# Substitutions in a minibinder against a DUF551 domain-containing protein

Target sequence: MTEQTFKIKPIDVPGDLDSYWFHPDIAKHDTITDGAEHYTNEQWLQLKKNLGIEIIYDHWDYQDIPEIPSDDSADWSNWKPVPPEEGLFLIAAYDTEDGPVLWWAKEKEEG

Starting binder sequence: SKKERLYELRKQLREVKKQIRELLGLAEPFRSSRRVDALLKYAAKKFKGDPAKLAEAERLIKEYARLVREYERVKREQ

This is the structural model for those sequences.
Amino acid sequence: MTEQTFKIKPIDVPGDLDSYWFHPDIAKHDTITDGAEHYTNEQWLQLKKNLGIEIIYDHWDYQDIPEIPSDDSADWSNWKPVPPEEGLFLIAAYDTEDGPVLWWAKEKEEG
Amino acid sequence: SKKERLYELRKQLREVKKQIRELLGLAEPFRSSRRVDALLKYAAKKFKGDPAKLAEAERLIKEYARLVREYERVKREQ
């Protein structure tokens, strides 16, 4: 048994998802540096390994979210995104110039 | 309308990002689109000794930057 393998865990999600939120343990394990805002395929795979989970990248267009007012500076408070499958927990939520992004993690179960 | 213009720009941004990802071997997540200098730096490293691929990467990244500026400009209108 190793007790040194890290595994990111669910935490309470902020009520205000439009505040550029990342699970606090992501920064400790992140694979991008020097202000990079992109991942190579290797860095993304390594980040998932570092966090001990699978990640679903859930990218929306504002056109598809009627709960958010029509201007893109909108308040997300009425938007209650549903995980795309069971067993997921949210670890990031942020805006981009081409729409909102959510990262859904799935905790792997033993055996 | 402003909403339609923003939607069209988001579609163009997604297409250019896809082309950048394919050329540079990048994963789907972009955390922001404001720091194109990091993409240019990576492209220069990746395509050292391949000026044709570097030129194509620079063209795509410049187009991406232009679209981001246009999107931000349209967002700020009235």

The site on this DUF551 domain-containing protein combines aromatic residues (Y39, W44, Y57) with acidic ones (D30, E37, D61, E97, D98). The binder meets it with three helices and a long loop joining the first two. All structures and binding changes here are computed, not measured.

Each step substitutes binder residues in the parent, the best design so far.

## Step 1: K3->Q and F30->K

What happens when helix 1 loses a lysine and the loop gains one?

Prediction: Binding is much weaker, and the parent stays. Binder K3 had touched target S70, while F30 made a backbone hydrogen bond to target Y94. Lysine could keep that bond, so the lost ring may matter, but the variant has no reliable pose to check.

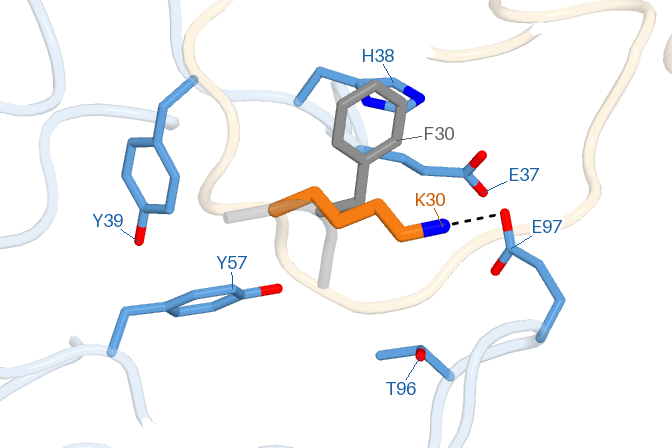
F30->K near target H38, Y39 and Y57, with the old side chain gray, the new one orange and target residues blue. Throughout, dashed lines are the polar contacts of just the one model drawn; the text follows the consensus of the predictions, so the two can differ.

## Step 2: K41->L and Y71->F

How do less polar side chains in helices 2 and 3 fare?

Prediction: They rank worse and are dropped. Binder position 41 has no lasting target contact either way. F71 still touches target E97 but lacks the hydroxyl that bonded to target D72. Binder R10 and R14 also lose contacts with target D61, which may contribute.

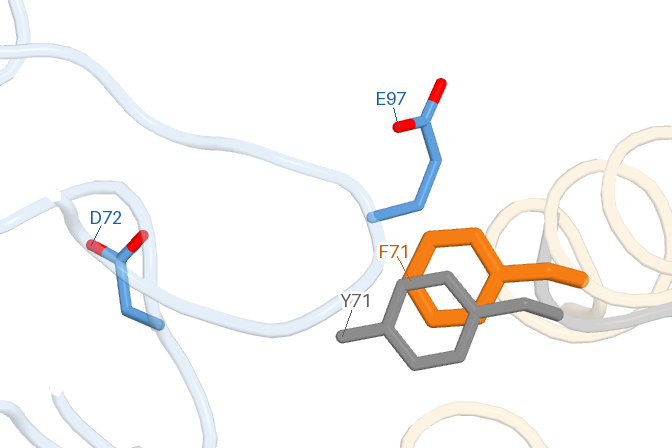
Y71->F beside target D72 and E97.

## Step 3: E28->Y, P29->V and L39->D

What follows from changing two loop neighbors and making helix 2 more acidic?

Prediction: The variant falls far behind the parent and cannot be placed confidently. Binder E28 lay against target Y57, P29 against Y39, W44 and Y57, and L39 against H38. Aspartate plausibly suits this acidic target poorly, though no substitution is isolated.

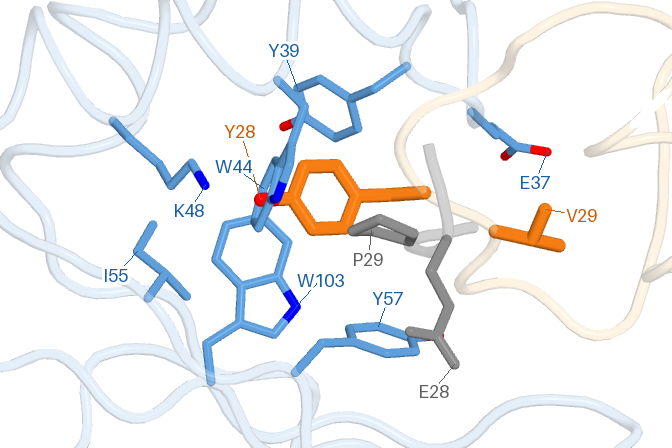
P29->V and E28->Y near target Y39, W44 and Y57, with the variant laid onto the parent's pose.

## Step 4: K3->R and A38->P

What do arginine in helix 1 and proline in helix 2 do?

Prediction: Together they boost binding, giving a new parent. Binder R3 keeps the contact with target S70. Where A38 only grazed the target, P38 rests on target A36, and binder F30 now reaches target H38. Proline may steady the helix's beginning, although some hydrogen bonds from the binder loop disappear.

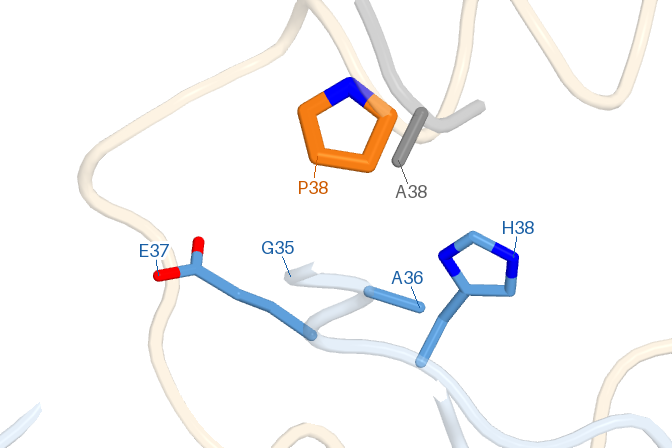
A38->P beside target G35, A36 and H38.

## Step 5: L13->W and K75->A

How does a larger residue in helix 1 fare with a smaller one in helix 3?

Prediction: Binding drops sharply, so the parent stands. Binder L13 had leaned on target E97, and K75 on target D72. Tryptophan may crowd the interface and alanine removes a positive charge, but no dependable pose emerges to test either idea.

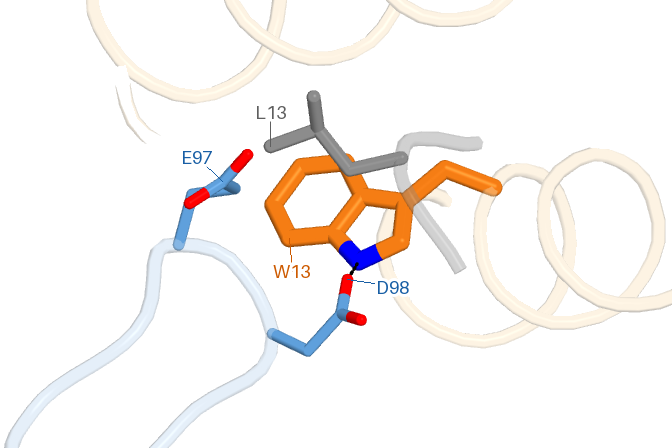
L13->W near target E97 and D98.

## Step 6: L26->W, E28->V and R35->Y

What comes of a more hydrophobic loop?

Prediction: It ranks far worse, lacks a credible pose and is discarded. Binder L26 had fitted against target H38, Y39 and T40, E28 touched target Y57, and R35 formed a salt bridge with target E37. Tryptophan may be too bulky for leucine's place.

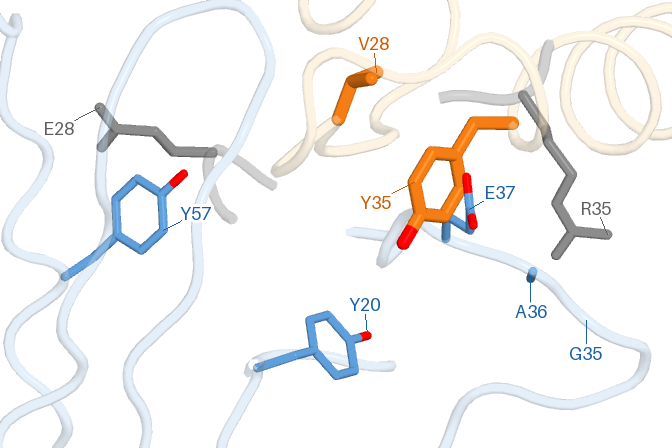
R35->Y and E28->V near target E37 and Y57, with the variant laid onto the parent's pose.

## Step 7: R3->E, R10->A and R14->I

What is the effect of replacing these helix 1 arginines?

Prediction: Binding is greatly diminished, with no trustworthy pose, and the parent remains. Binder R3 had touched target S70, while R10 and R14 formed salt bridges with target D61 and lay against D98. Stripping positive charge from this acidic patch is the likely cost.

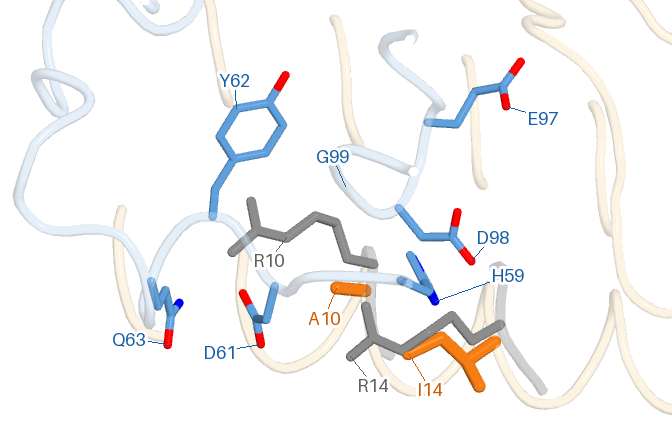
R10->A and R14->I near target H59, D61 and D98.

## Step 8: R14->I and P38->H

How does isoleucine in helix 1 fare alongside histidine in helix 2?

Prediction: The pair comes out far behind and is rejected. Binder I14 still touches target H59 and D98 but loses the salt bridge to D61 and the hydrogen bond to D98's backbone. H38 adds hydrogen bonds to the backbone of target D34 and A36, and binder K2 pairs with target D72. These gains apparently cannot offset losing arginine, proline or both.

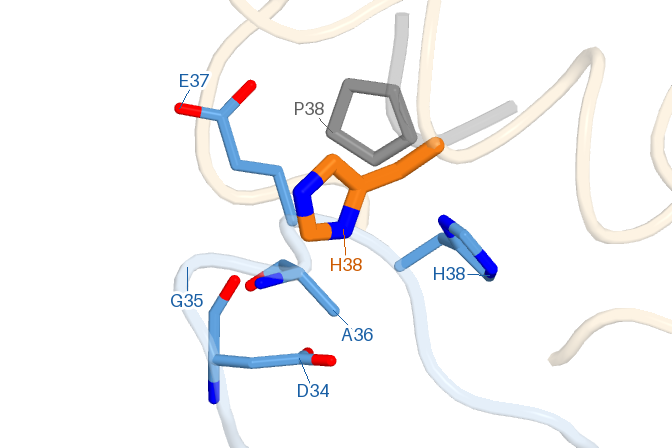
P38->H beside target D34, G35 and A36.

## Step 9: R14->H, A27->T and R31->E

What happens when changes to helix 1 and the loop include a charge reversal?

Prediction: Binding is far weaker and the pose uncertain, so nothing carries forward. Besides R14's salt bridge to target D61, the variant gives up binder R31's to target D30, and glutamate could be repelled there. Threonine may also crowd the spot where A27 met target Y39 and W44.

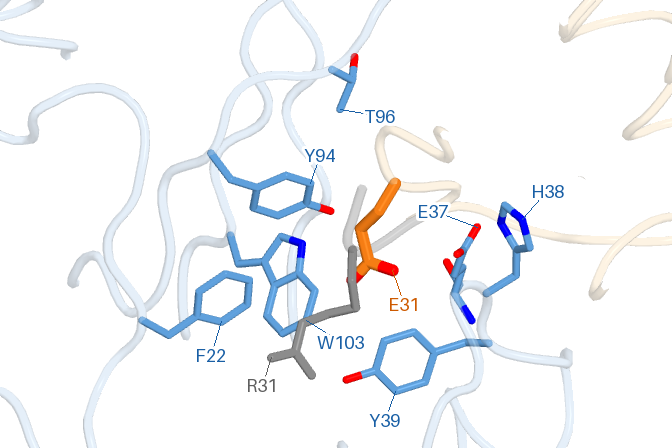
R31->E near target F22, Y39 and W103.

## Step 10: P29->A and R35->N

How do smaller side chains at these loop positions rank?

Prediction: They rank better, and this becomes the parent. Binder A29 retains proline's contacts with target W44 and Y57, while F30 gains a backbone hydrogen bond to Y57. N35 trades the salt bridge with target E37 for a hydrogen bond from its own backbone. Removing the proline ring may let the loop settle closer, though either substitution could be responsible.

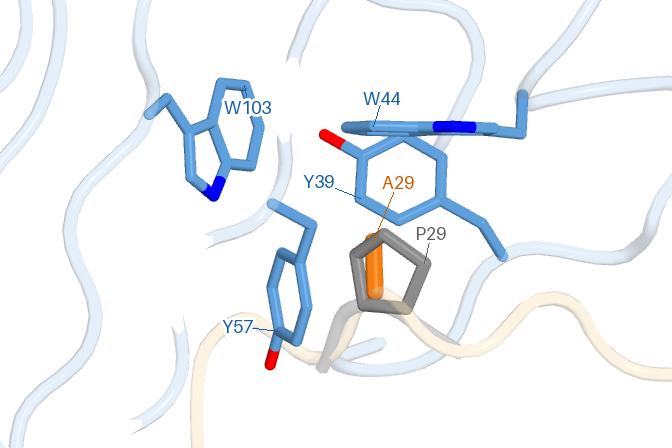
P29->A beside target W44 and Y57.

## Step 11: P38->F and Y71->R

What if helix 2 gains an aromatic ring and helix 3 loses one?

Prediction: Binding weakens greatly, and the parent is kept. Binder P38 had sat against target A36, while Y71 bonded to target D72 and touched E97. With no reliable pose the cause is unclear, but extra positive charge is evidently no guarantee.

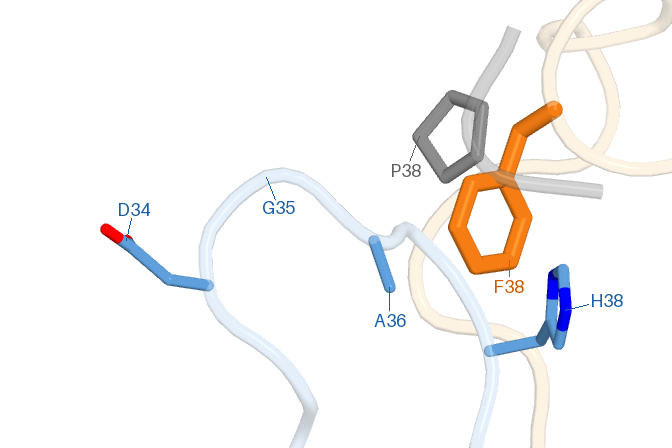
P38->F near target D34, G35 and A36.

## Step 12: S32->G, R34->K and Y64->L

How does the binder respond to trimming side chains in the loop and helix 3?

Prediction: Binding is stronger, and all three substitutions enter the parent. Binder G32 gives up serine's hydrogen bond to target E37. K34 keeps a backbone bond to E37 and swaps one to target E97 for a salt bridge. Y64 only brushed E97, and L64 makes no steady contact. Binder L13 and K17 gain contact with target D98. The salt bridge and glycine's flexibility are both plausible contributors.

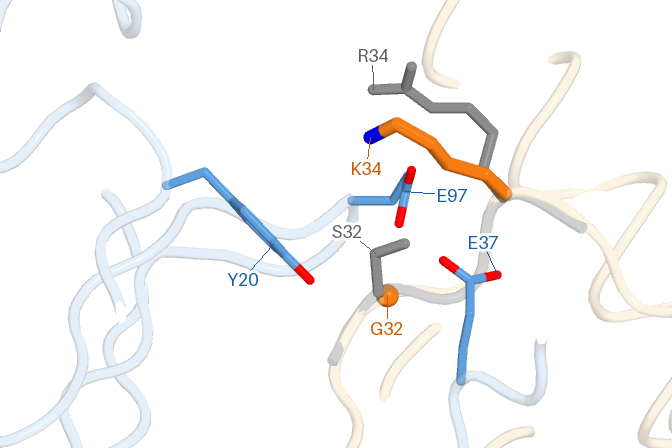
R34->K and S32->G near target E37 and E97.

## Step 13: L13->I and E28->P

What do isoleucine in helix 1 and proline in the loop change?

Prediction: Binding is about level, so the parent stays. Binder I13 touches target E97 and D98 as leucine did, while P28 only skims target Y57, where glutamate rested. The glutamate therefore seems dispensable.

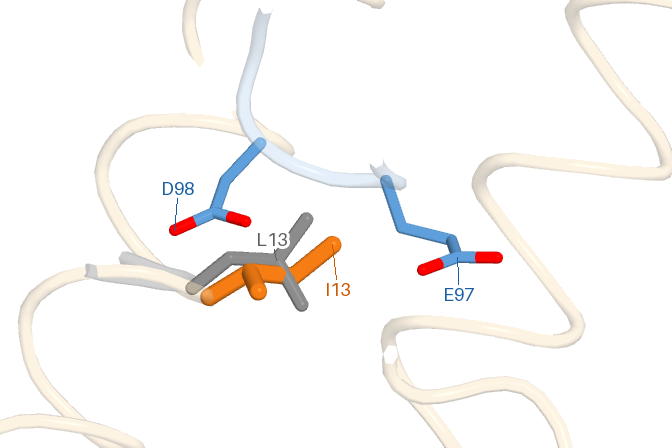
L13->I beside target E97 and D98.

## Step 14: S33->P and N35->F

How do ring-bearing residues fare late in the loop?

Prediction: They diminish binding and are set aside. Binder P33 touches target E97 but, lacking an amide hydrogen, cannot donate serine's backbone hydrogen bond. F35 keeps its backbone bond to target E37 and adds contact there. Binder R31 also leaves target Y39, and the losses seem to outweigh the added packing.

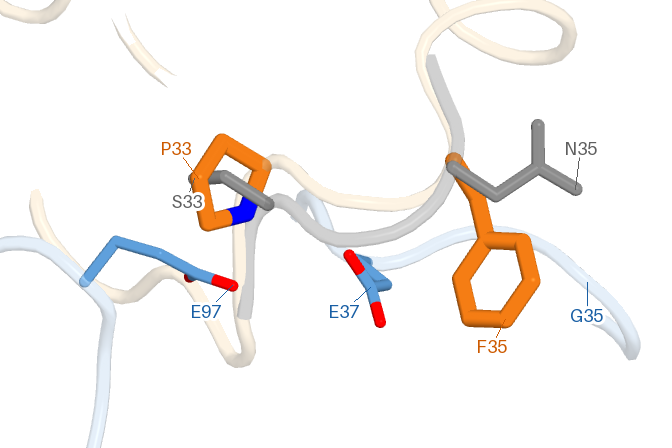
S33->P and N35->F near target E37 and E97.

## Step 15: G32->K and S33->K

What do adjacent lysines do in the loop?

Prediction: The variant comes out behind the parent, which is retained. Binder K32 reaches target Y20, which glycine did not, and K33 touches target E37 instead of bonding to E97. Although the binder's helices gain contacts with target D72, K34 loses its E97 salt bridge and R31 its Y39 contact, suggesting a displaced loop.

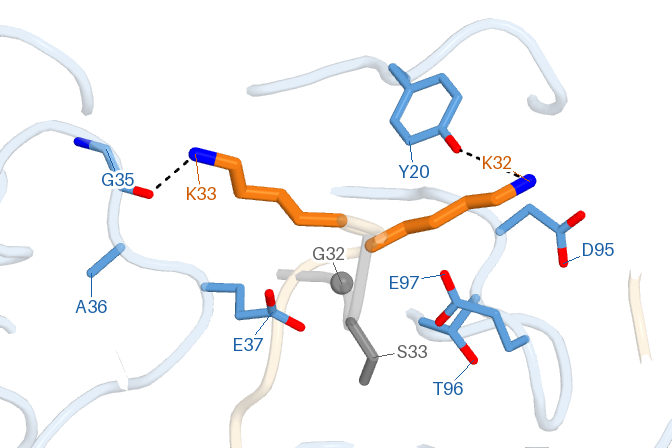
S33->K and G32->K near target Y20, E37 and E97.

## Step 16: A29->N and R31->Y

What follows from asparagine and tyrosine in mid-loop?

Prediction: They rank much worse and are not kept. Binder N29 adds target Y39 to alanine's contacts. Y31 holds the backbone bond to target E37 but shifts from F22 and Y39 toward Y94 and T96, losing the D30 salt bridge. Binder A27 and F30 lose backbone bonds to target N41 and Y57, so the loop probably sits less well.

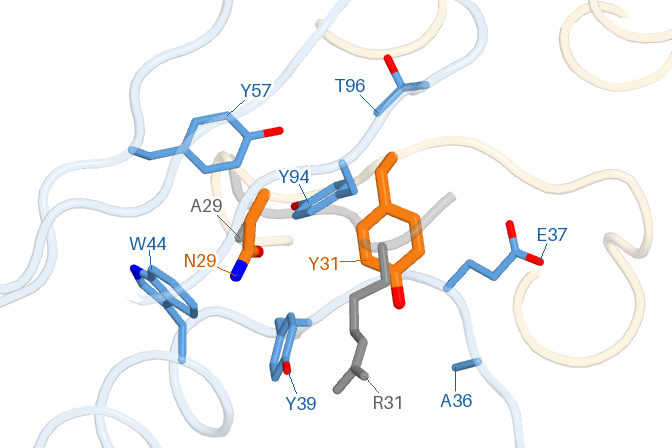
R31->Y and A29->N near target Y39, W44 and Y94, with the parent laid onto the new pose.

## Step 17: R10->Y and V68->Q

How do tyrosine in helix 1 and glutamine in helix 3 fare?

Prediction: Binding is much weaker, with no convincing pose, and the parent stands. Binder R10 had contacted target D61, Y62 and D98, and V68 touched target E97. Tyrosine cannot reproduce the D61 salt bridge, a likely but unisolated cause.

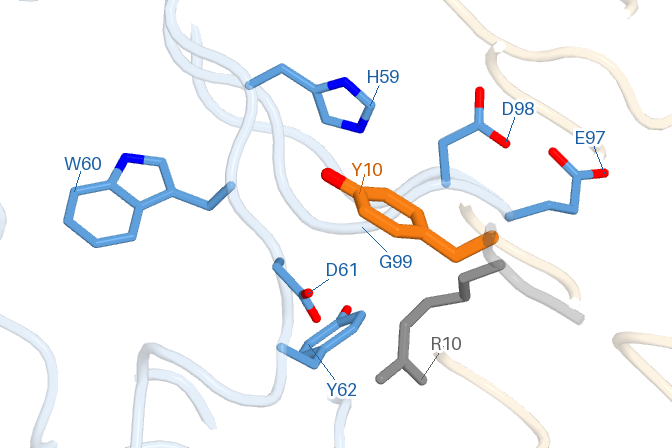
R10->Y near target D61, Y62 and D98.

## The resulting design

Final binder sequence: SKRERLYELRKQLREVKKQIRELLGLAEAFRGSKNVDPLLKYAAKKFKGDPAKLAEAERLIKELARLVREYERVKREQ

The best design comes from step 12 and carries K3->R, P29->A, S32->G, R34->K, R35->N, A38->P and Y64->L. Its predicted binding is far stronger than the starting design's, with a confidently modelled interface.

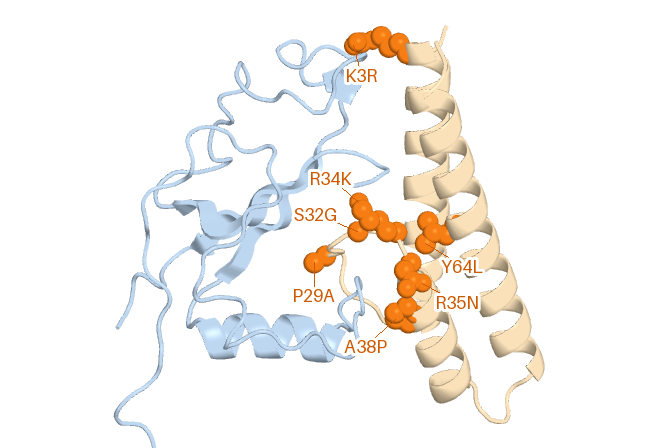
The final complex, with the target pale blue, the binder pale orange and side chains that differ from the start as orange spheres.

## What this target wants

The predictions favor well-placed positive charges: binder R10 and R14 at target D61, K17 at D98, R31 at D30 and K34 at E97. Every variant replacing R10, R14 or R31 ranks far worse, though always alongside other substitutions.

They also favor a loop that hydrogen-bonds through its backbone, from binder G25 and A27 to target N41 and Y39, and from positions 30 to 35 to target Y57, Y94, E37 and E97. Small side chains suit binder positions 27, 29, 32 and 33, with leucine or isoleucine at 13 and proline at 38.

Variants to avoid, by these predictions, are those that remove the key arginines, put bulky rings at binder positions 13, 26 or 38, or add lysines at the expense of the loop's fit.